# Side-chain changes in a minibinder against a bacterial four helix bundle protein

The target was a bacterial four helix bundle protein.

Target sequence: MMDEKDNLIVAKSYQFALMIIELYKFLSDNKREYVLSKQLLRSGTSIGANVDEAQAAISKKDFVSKMSIASKEARESKYWLLLLKDSGYIDNNKSKVKVLLHEIDSIIKILTSIVKTGQNNGK

Starting binder sequence: SEEEVRAGLARVSGGSEEDILAALQAIQARAVELREEAKRNGGTEEARREVRRQLFPMIREFLRLLDEVDAQ

Folding the sequences together gives this model.
Amino acid sequence: MMDEKDNLIVAKSYQFALMIIELYKFLSDNKREYVLSKQLLRSGTSIGANVDEAQAAISKKDFVSKMSIASKEARESKYWLLLLKDSGYIDNNKSKVKVLLHEIDSIIKILTSIVKTGQNNGK
Amino acid sequence: SEEEVRAGLARVSGGSEEDILAALQAIQARAVELREEAKRNGGTEEARREVRRQLFPMIREFLRLLDEVDAQ
């Protein structure tokens, strides 16, 4: 039986990646911002890439390793999102920005739980 | 189409903003195609999983190419 958290994080990280791609296009096209948004693009899509690789992990240790990397990328993504917001490149009045910040917090919480559980079970 | 994604991904090596946008546009267009197929196939959770299974390798390849460009 597949873990409920594993199913949830696969779907959430996929949707987050798509939203980040849309944000990158917006910043590039409308704000001419390429430096911070490229960093967010890399880290934000790397979350799902590592979560996806974890589904084919060859051991529990490998699974926890992949999910730990995803967790690190999620925290980095939050950093870039906050920097873009606080520097004025993305508008707090846009509902998409609020959704992205809410989703990254949820992703970080879920990944932290997955990694903690995996470390406890697999030593 | 898969051919359009391959062509778009090949542009990432050029390293320009236009090249990166073209690759992302190709990935998004493929995502739309796959989501529409999933709806025609009943919109089940399994159909949605199949969409993700096909798109994640494209995103991974994009990231690999982006890292290569940034390392130059």

All structures and changes in binding described here were predicted, and none was measured.

## 1. Phenylalanine in place of Leu55

Our calculations indicated that phenylalanine in place of Leu55, in binder helix 3, strongly favored complex formation relative to the starting design. Leucine had rested against target Tyr14 alone, whereas phenylalanine also reached Ala17 and Leu18, suggesting that the larger ring covered this nonpolar patch more fully. Elsewhere, binder Arg35 gained a hydrogen bond to target Tyr14, and binder Leu63 lost contact with target Thr45. The change was carried forward.

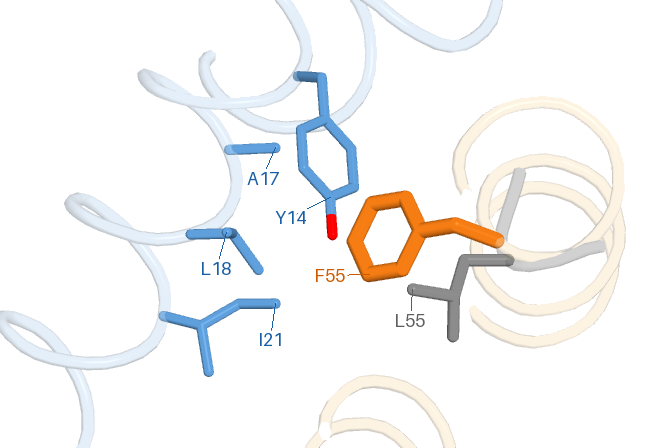
Phenylalanine (orange) in place of binder Leu55 (gray), with target Tyr14, Ala17, Leu18 and Ile21 in blue. The close-ups each come from a single predicted structure, whose polar contacts are dashed; the text follows the consensus of the predictions, so the two can differ.

## 2. Asparagine in place of Asp67

With asparagine in place of Asp67 in helix 3, the binder was predicted to match the best design so far. The salt bridge to target Arg42 became a hydrogen bond, so a negative charge seemed unnecessary here. Asp67 was retained.

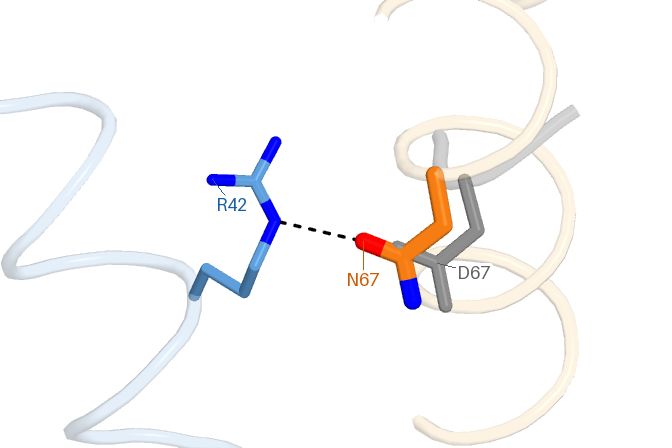
Asparagine in place of binder Asp67, with target Arg42.

## 3. Arginine in place of Ile59

The variant with arginine in place of Ile59, in helix 3, was set against the best design so far, and its predicted binding was far inferior. Isoleucine had lain against target Thr45, but the binder now adopted a different pose, with arginine against target Gln15 and Leu18. The original arrangement probably could not accommodate a long, charged side chain here. Ile59 was kept.

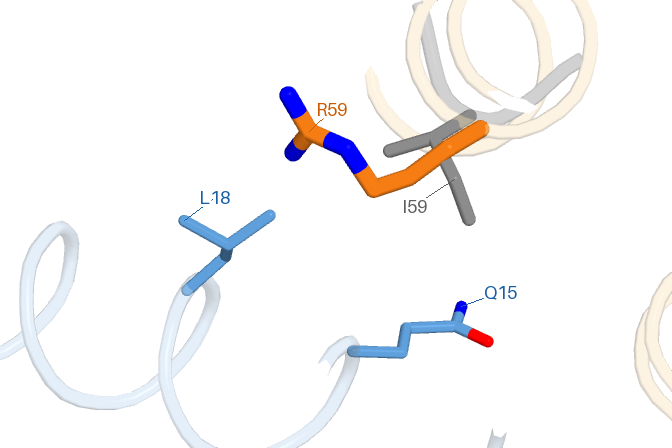
Arginine in place of binder Ile59, with target Gln15 and Leu18 and the previous binder superimposed on the new pose.

## 4. Glutamate in place of Asp70

Our calculations indicated that glutamate in place of Asp70, in binder helix 3, disfavored complex formation. Aspartate had formed salt bridges with target Lys38 and Arg42, while the longer glutamate paired only with Arg42. Target Lys38 instead paired with binder Glu17, and binder Arg35 lost its hydrogen bond to target Tyr14. The cost may have reflected this wider rearrangement more than the local change. The variant was set aside.

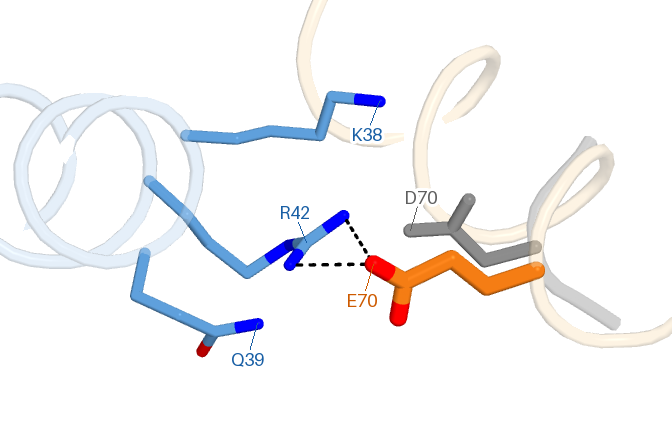
Glutamate in place of binder Asp70, with target Lys38, Gln39 and Arg42.

## 5. Histidine in place of Gln28

With histidine in place of Gln28 in helix 2, the binder was predicted to underperform the best design so far. Glutamine had packed against target Ile21 and Lys25 and hydrogen-bonded to Glu22 and Lys25. Histidine kept the Ile21 and Glu22 interactions but lost Lys25, perhaps because a rigid ring could not reproduce the reach of the flexible amide side chain. Binder Leu21 also lost contact with target Ser28, and binder Arg35 lost its hydrogen bond to target Tyr14. Gln28 was retained.

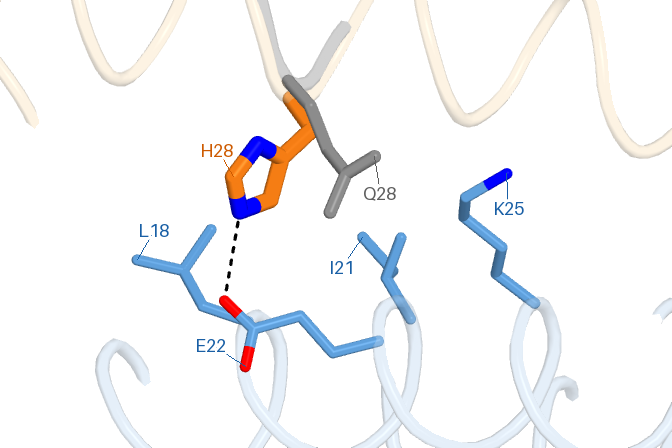
Histidine in place of binder Gln28, with target Leu18, Ile21, Glu22 and Lys25.

## 6. Valine in place of Leu66

The variant with valine in place of Leu66, in helix 3, was far inferior to the best design so far in computed binding. Leucine had spanned target Lys38 and Arg42, whose long side chains offer hydrocarbon surface beneath their charged tips. Valine touched only Lys38 and was probably too short to cover both. Binder Gln25 gained contact with target Lys25, but binder Ile20, Leu21 and Arg60 lost their respective interactions with target Tyr24, Ser28 and Asp52. Leu66 was kept.

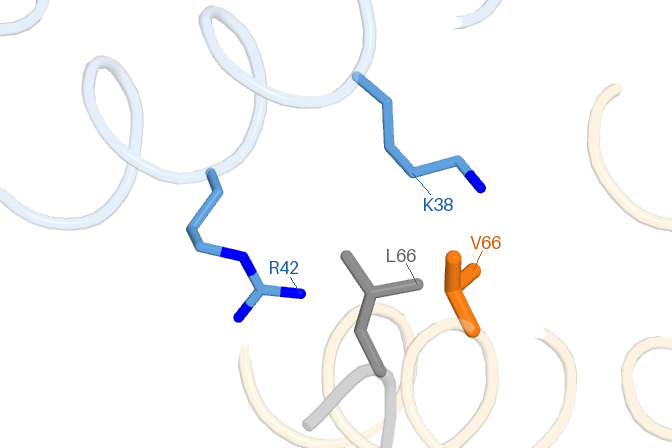
Valine in place of binder Leu66, with target Lys38 and Arg42.

## 7. Methionine in place of Asp67

Our calculations indicated that methionine in place of Asp67, in binder helix 3, was neutral toward complex formation. Methionine made no persistent target contact, and target Arg42 lost its salt bridges to both binder positions 67 and 70. These charge pairs apparently contributed little, as is common where water competes for them. The change was not adopted.

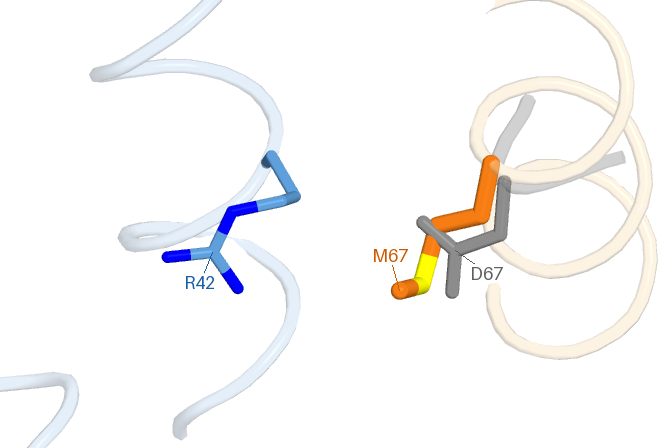
Methionine in place of binder Asp67, with target Arg42.

## 8. Lysine in place of Arg49

With lysine in place of Arg49 in helix 3, the modelled binder appeared to match the best design so far. Arginine had only grazed target Asn7, and lysine found no lasting partner, consistent with a peripheral position. Binder Arg60 gained a hydrogen bond to the backbone of target Ala49 without evident benefit. Arg49 stayed.

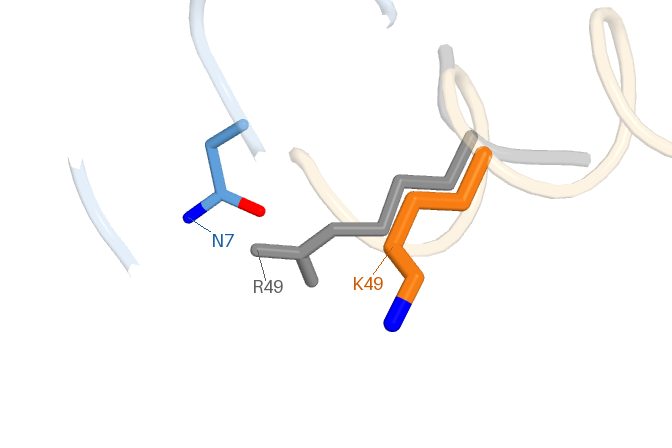
Lysine in place of binder Arg49, with target Asn7.

## 9. Tyrosine in place of Arg52

The variant with tyrosine in place of Arg52, in helix 3, was compared with the best design so far, and its predicted binding was superior. Arginine had contacted target Val10 and Tyr14, and tyrosine preserved both while adding Ala11. An aromatic ring plausibly suited this largely nonpolar stretch of helix better than a flexible, charged side chain. Tyr52 was carried forward alongside Phe55.

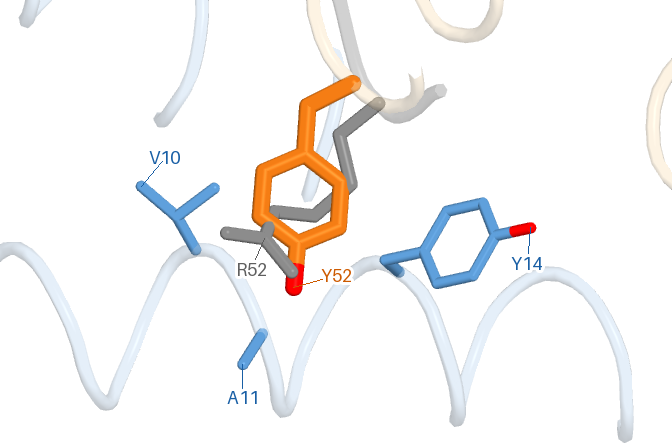
Tyrosine in place of binder Arg52, with target Val10, Ala11 and Tyr14.

## 10. Arginine in place of Ile20

Our calculations indicated that arginine in place of Ile20, in binder helix 2, strongly disfavored complex formation. Isoleucine had sat against target Tyr24, whereas arginine held no stable contact. Binder Glu17 lost its hydrogen bond to that tyrosine, and binder Leu21 parted from target Tyr24 and Ser28. New contacts from binder Arg49, Phe55 and Phe56 to target Gln55, Ile21 and Ala17, respectively, did not compensate. Nonpolar packing at position 20 seemed to help seat helix 2, and Ile20 was retained.

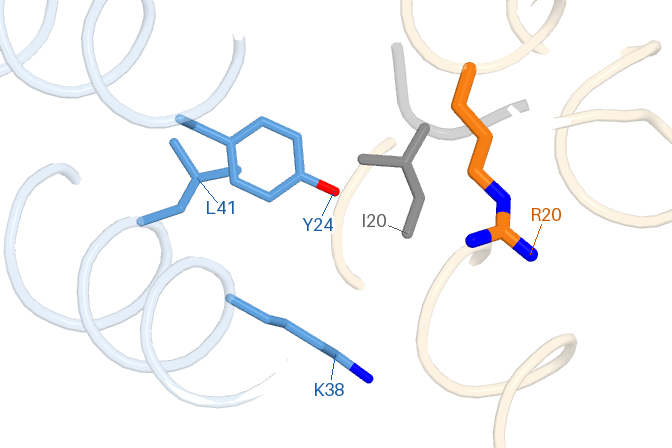
Arginine in place of binder Ile20, with target Tyr24, Lys38 and Leu41.

## 11. Tryptophan in place of Phe62

With tryptophan in place of Phe62 in helix 3, the binder was predicted to fall far below the best design so far. Both rings contacted target Leu41, but binder Glu17, Ile20 and Leu21 lost their respective packing against target Tyr34, Tyr24 and Lys25. The bulkier indole may have preserved its local contact at the expense of displacing helix 2. Phe62 was kept.

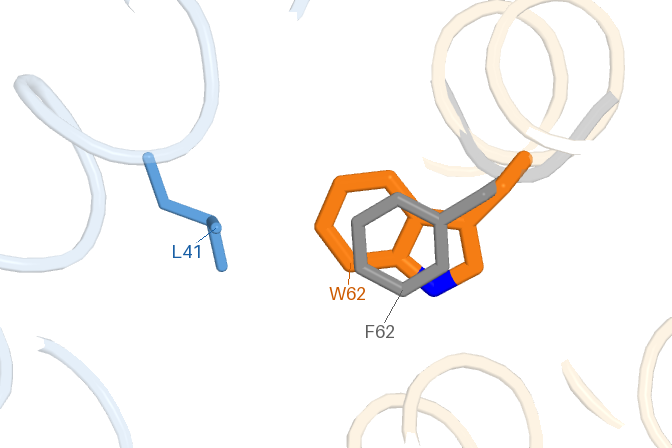
Tryptophan in place of binder Phe62, with target Leu41.

## 12. Alanine in place of Phe56

The variant with alanine in place of Phe56, in helix 3, was indistinguishable from the best design so far in predicted binding. Phenylalanine had touched target Tyr14, Gly48 and Asp52, while alanine reached only Asp52. Despite lying in the interface, the ring apparently provided little net benefit, and the contacts did not reveal why. The change was not adopted.

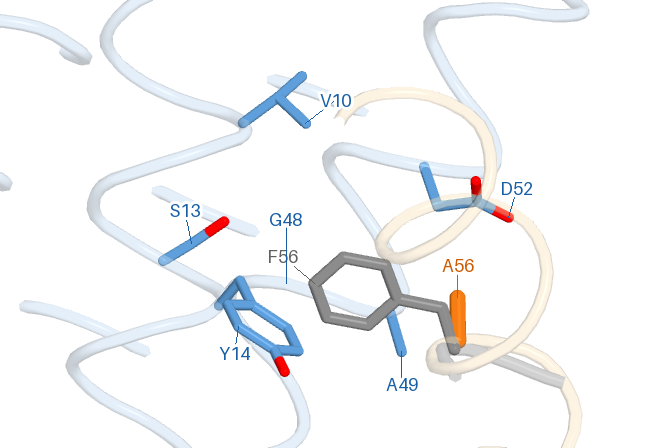
Alanine in place of binder Phe56, with target residues including Tyr14, Gly48 and Asp52.

## 13. Leucine in place of Phe55

Our calculations indicated that leucine in place of Phe55, restoring the starting residue in binder helix 3, strongly disfavored complex formation. Phenylalanine had covered target Tyr14, Ala17 and Leu18. The leucine variant could not be placed reliably on the target, so its contacts were uncertain. The outcome agreed with variant 1 and suggested that binder Tyr52 could not make up for the reversion. Phe55 was retained.

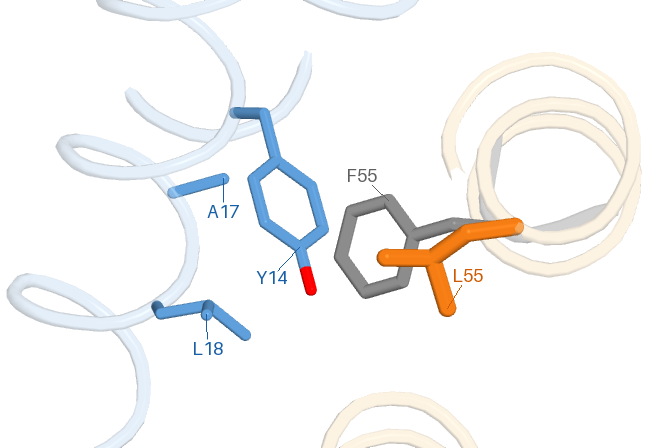
Leucine in place of binder Phe55, with target Tyr14, Ala17 and Leu18.

## 14. Serine in place of Glu17

With serine in place of Glu17 in helix 2, the binder was expected to bind about as well as the best design so far. Glutamate had hydrogen-bonded to target Tyr24 and Ser28 and leaned against Tyr24 and Tyr34. The shorter serine kept only the Tyr34 contact, implying that those hydrogen bonds were dispensable. Glu17 stayed.

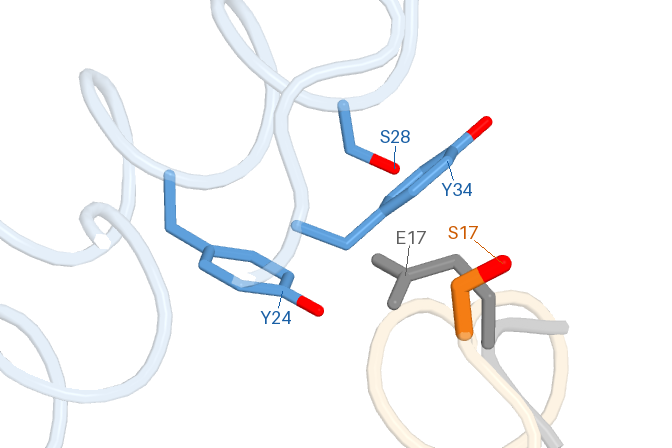
Serine in place of binder Glu17, with target Tyr24, Ser28 and Tyr34.

## 15. Phenylalanine in place of Leu63

The variant with phenylalanine in place of Leu63, in helix 3, was set against the best design so far, and its computed binding was far inferior. Leucine had fitted against target Arg42 and Ser46, whereas the ring lay against Leu41 and Arg42. Binder Leu24, Tyr52 and Phe55 lost their respective contacts with target Ile21, Ala11 and Ala17, suggesting that the extra bulk disturbed the fit of both helices. Leu63 was kept.

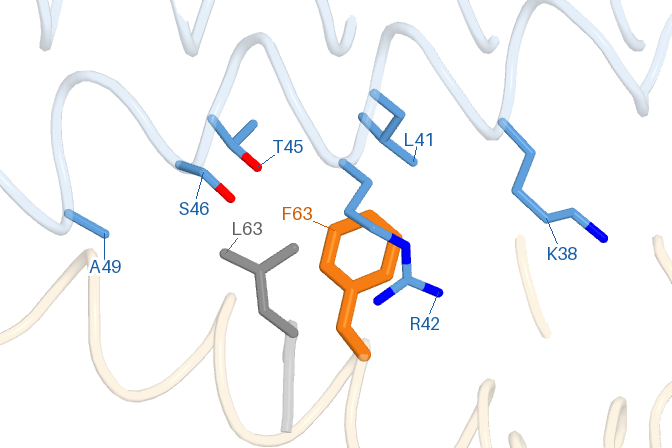
Phenylalanine in place of binder Leu63, with target residues including Leu41, Arg42 and Ser46.

## 16. Glutamate in place of Phe55

Our calculations indicated that glutamate in place of Phe55, in binder helix 3, was roughly neutral toward complex formation. Glutamate remained against target Tyr14, gave up Ala17 and Leu18, and formed a hydrogen bond to Gln15. The binder also took a different pose, which may explain why glutamate was tolerated when leucine was not. The ring's advantage might therefore have been specific to its own pose. Phe55 was retained.

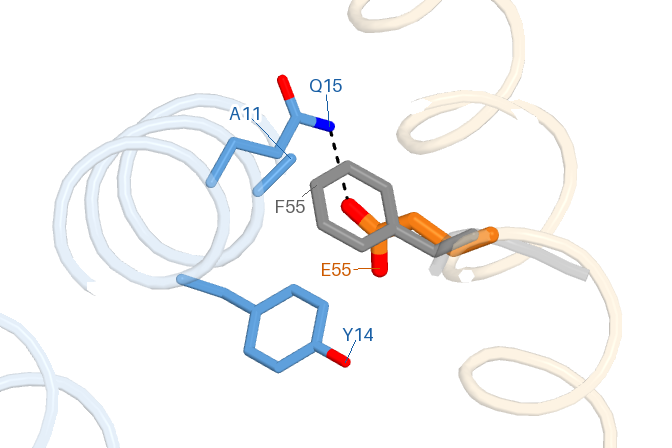
Glutamate in place of binder Phe55, with target Ala11, Tyr14 and Gln15 and the previous binder superimposed on the new pose.

## 17. Glutamate in place of Asp70, with Tyr52 present

With glutamate in place of Asp70 in helix 3, now alongside Tyr52, the binder was predicted to match the best design so far. As in variant 4, position 70 kept its salt bridge to target Arg42 and ceded target Lys38 to binder Glu17. This time, however, binder Arg35 did not lose its hydrogen bond to target Tyr14. That difference may have mattered, since the local contacts could not explain the differing outcomes. Asp70 was kept.

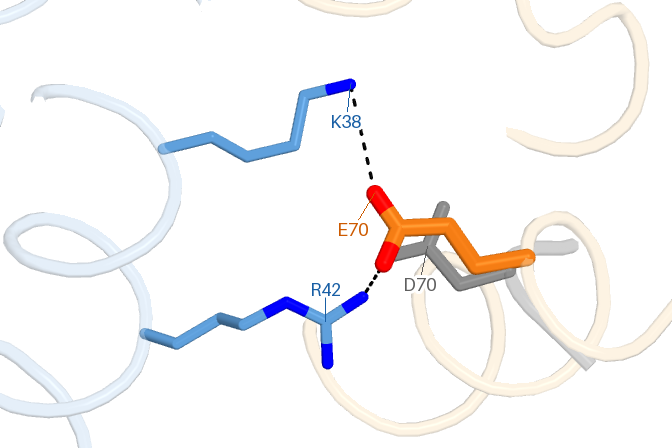
Glutamate in place of binder Asp70, with target Lys38 and Arg42.

## 18. Isoleucine in place of Leu21

The variant with isoleucine in place of Leu21, in helix 2, was compared with the best design so far, and its predicted binding was indistinguishable. Leucine had packed against target Tyr24, Lys25 and Ser28, while its isomer only brushed these residues and Asp29. Close packing at this position thus seemed inessential. The change was not adopted.

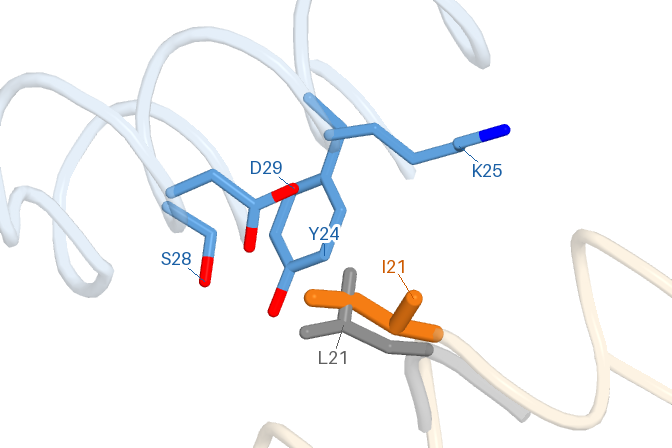
Isoleucine in place of binder Leu21, with target Tyr24, Lys25, Ser28 and Asp29.

## The final design and the target's preferences

The best design overall carried phenylalanine in place of Leu55 and tyrosine in place of Arg52. Its predicted binding was far better than that of the starting design, and its interface was modelled with confidence.

Final binder sequence: SEEEVRAGLARVSGGSEEDILAALQAIQARAVELREEAKRNGGTEEARREVYRQFFPMIREFLRLLDEVDAQ

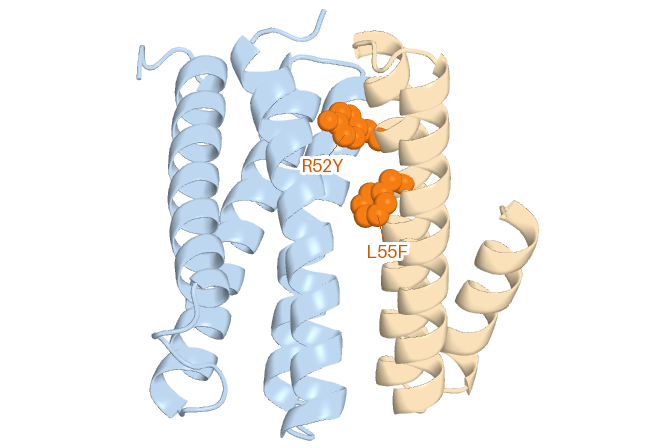
The final complex, with the target in pale blue, the binder in pale orange, and binder Tyr52 and Phe55 as orange spheres.

The predictions favored aromatic side chains at binder positions 52 and 55, covering the target patch formed by Val10, Ala11, Tyr14, Ala17 and Leu18. Glutamate was a comparable alternative at position 55, but in a different pose. The rest of the interface appeared to rely on hydrophobic side chains of the appropriate size: binder Ile20 against target Tyr24, binder Ile59 against target Thr45, binder Phe62 against target Leu41, and binder Leu63 and Leu66 around target Arg42. At binder position 28, glutamine, which hydrogen-bonded to target Lys25, was preferred to histidine.

Binder positions 17, 21, 49, 56 and 67 tolerated the changes tested, while glutamate at position 70 was neutral at best. The predictions weighed most heavily against arginine at binder position 20 or 59, greater bulk at 62 or 63, the shorter valine at 66, and a return to leucine at 55.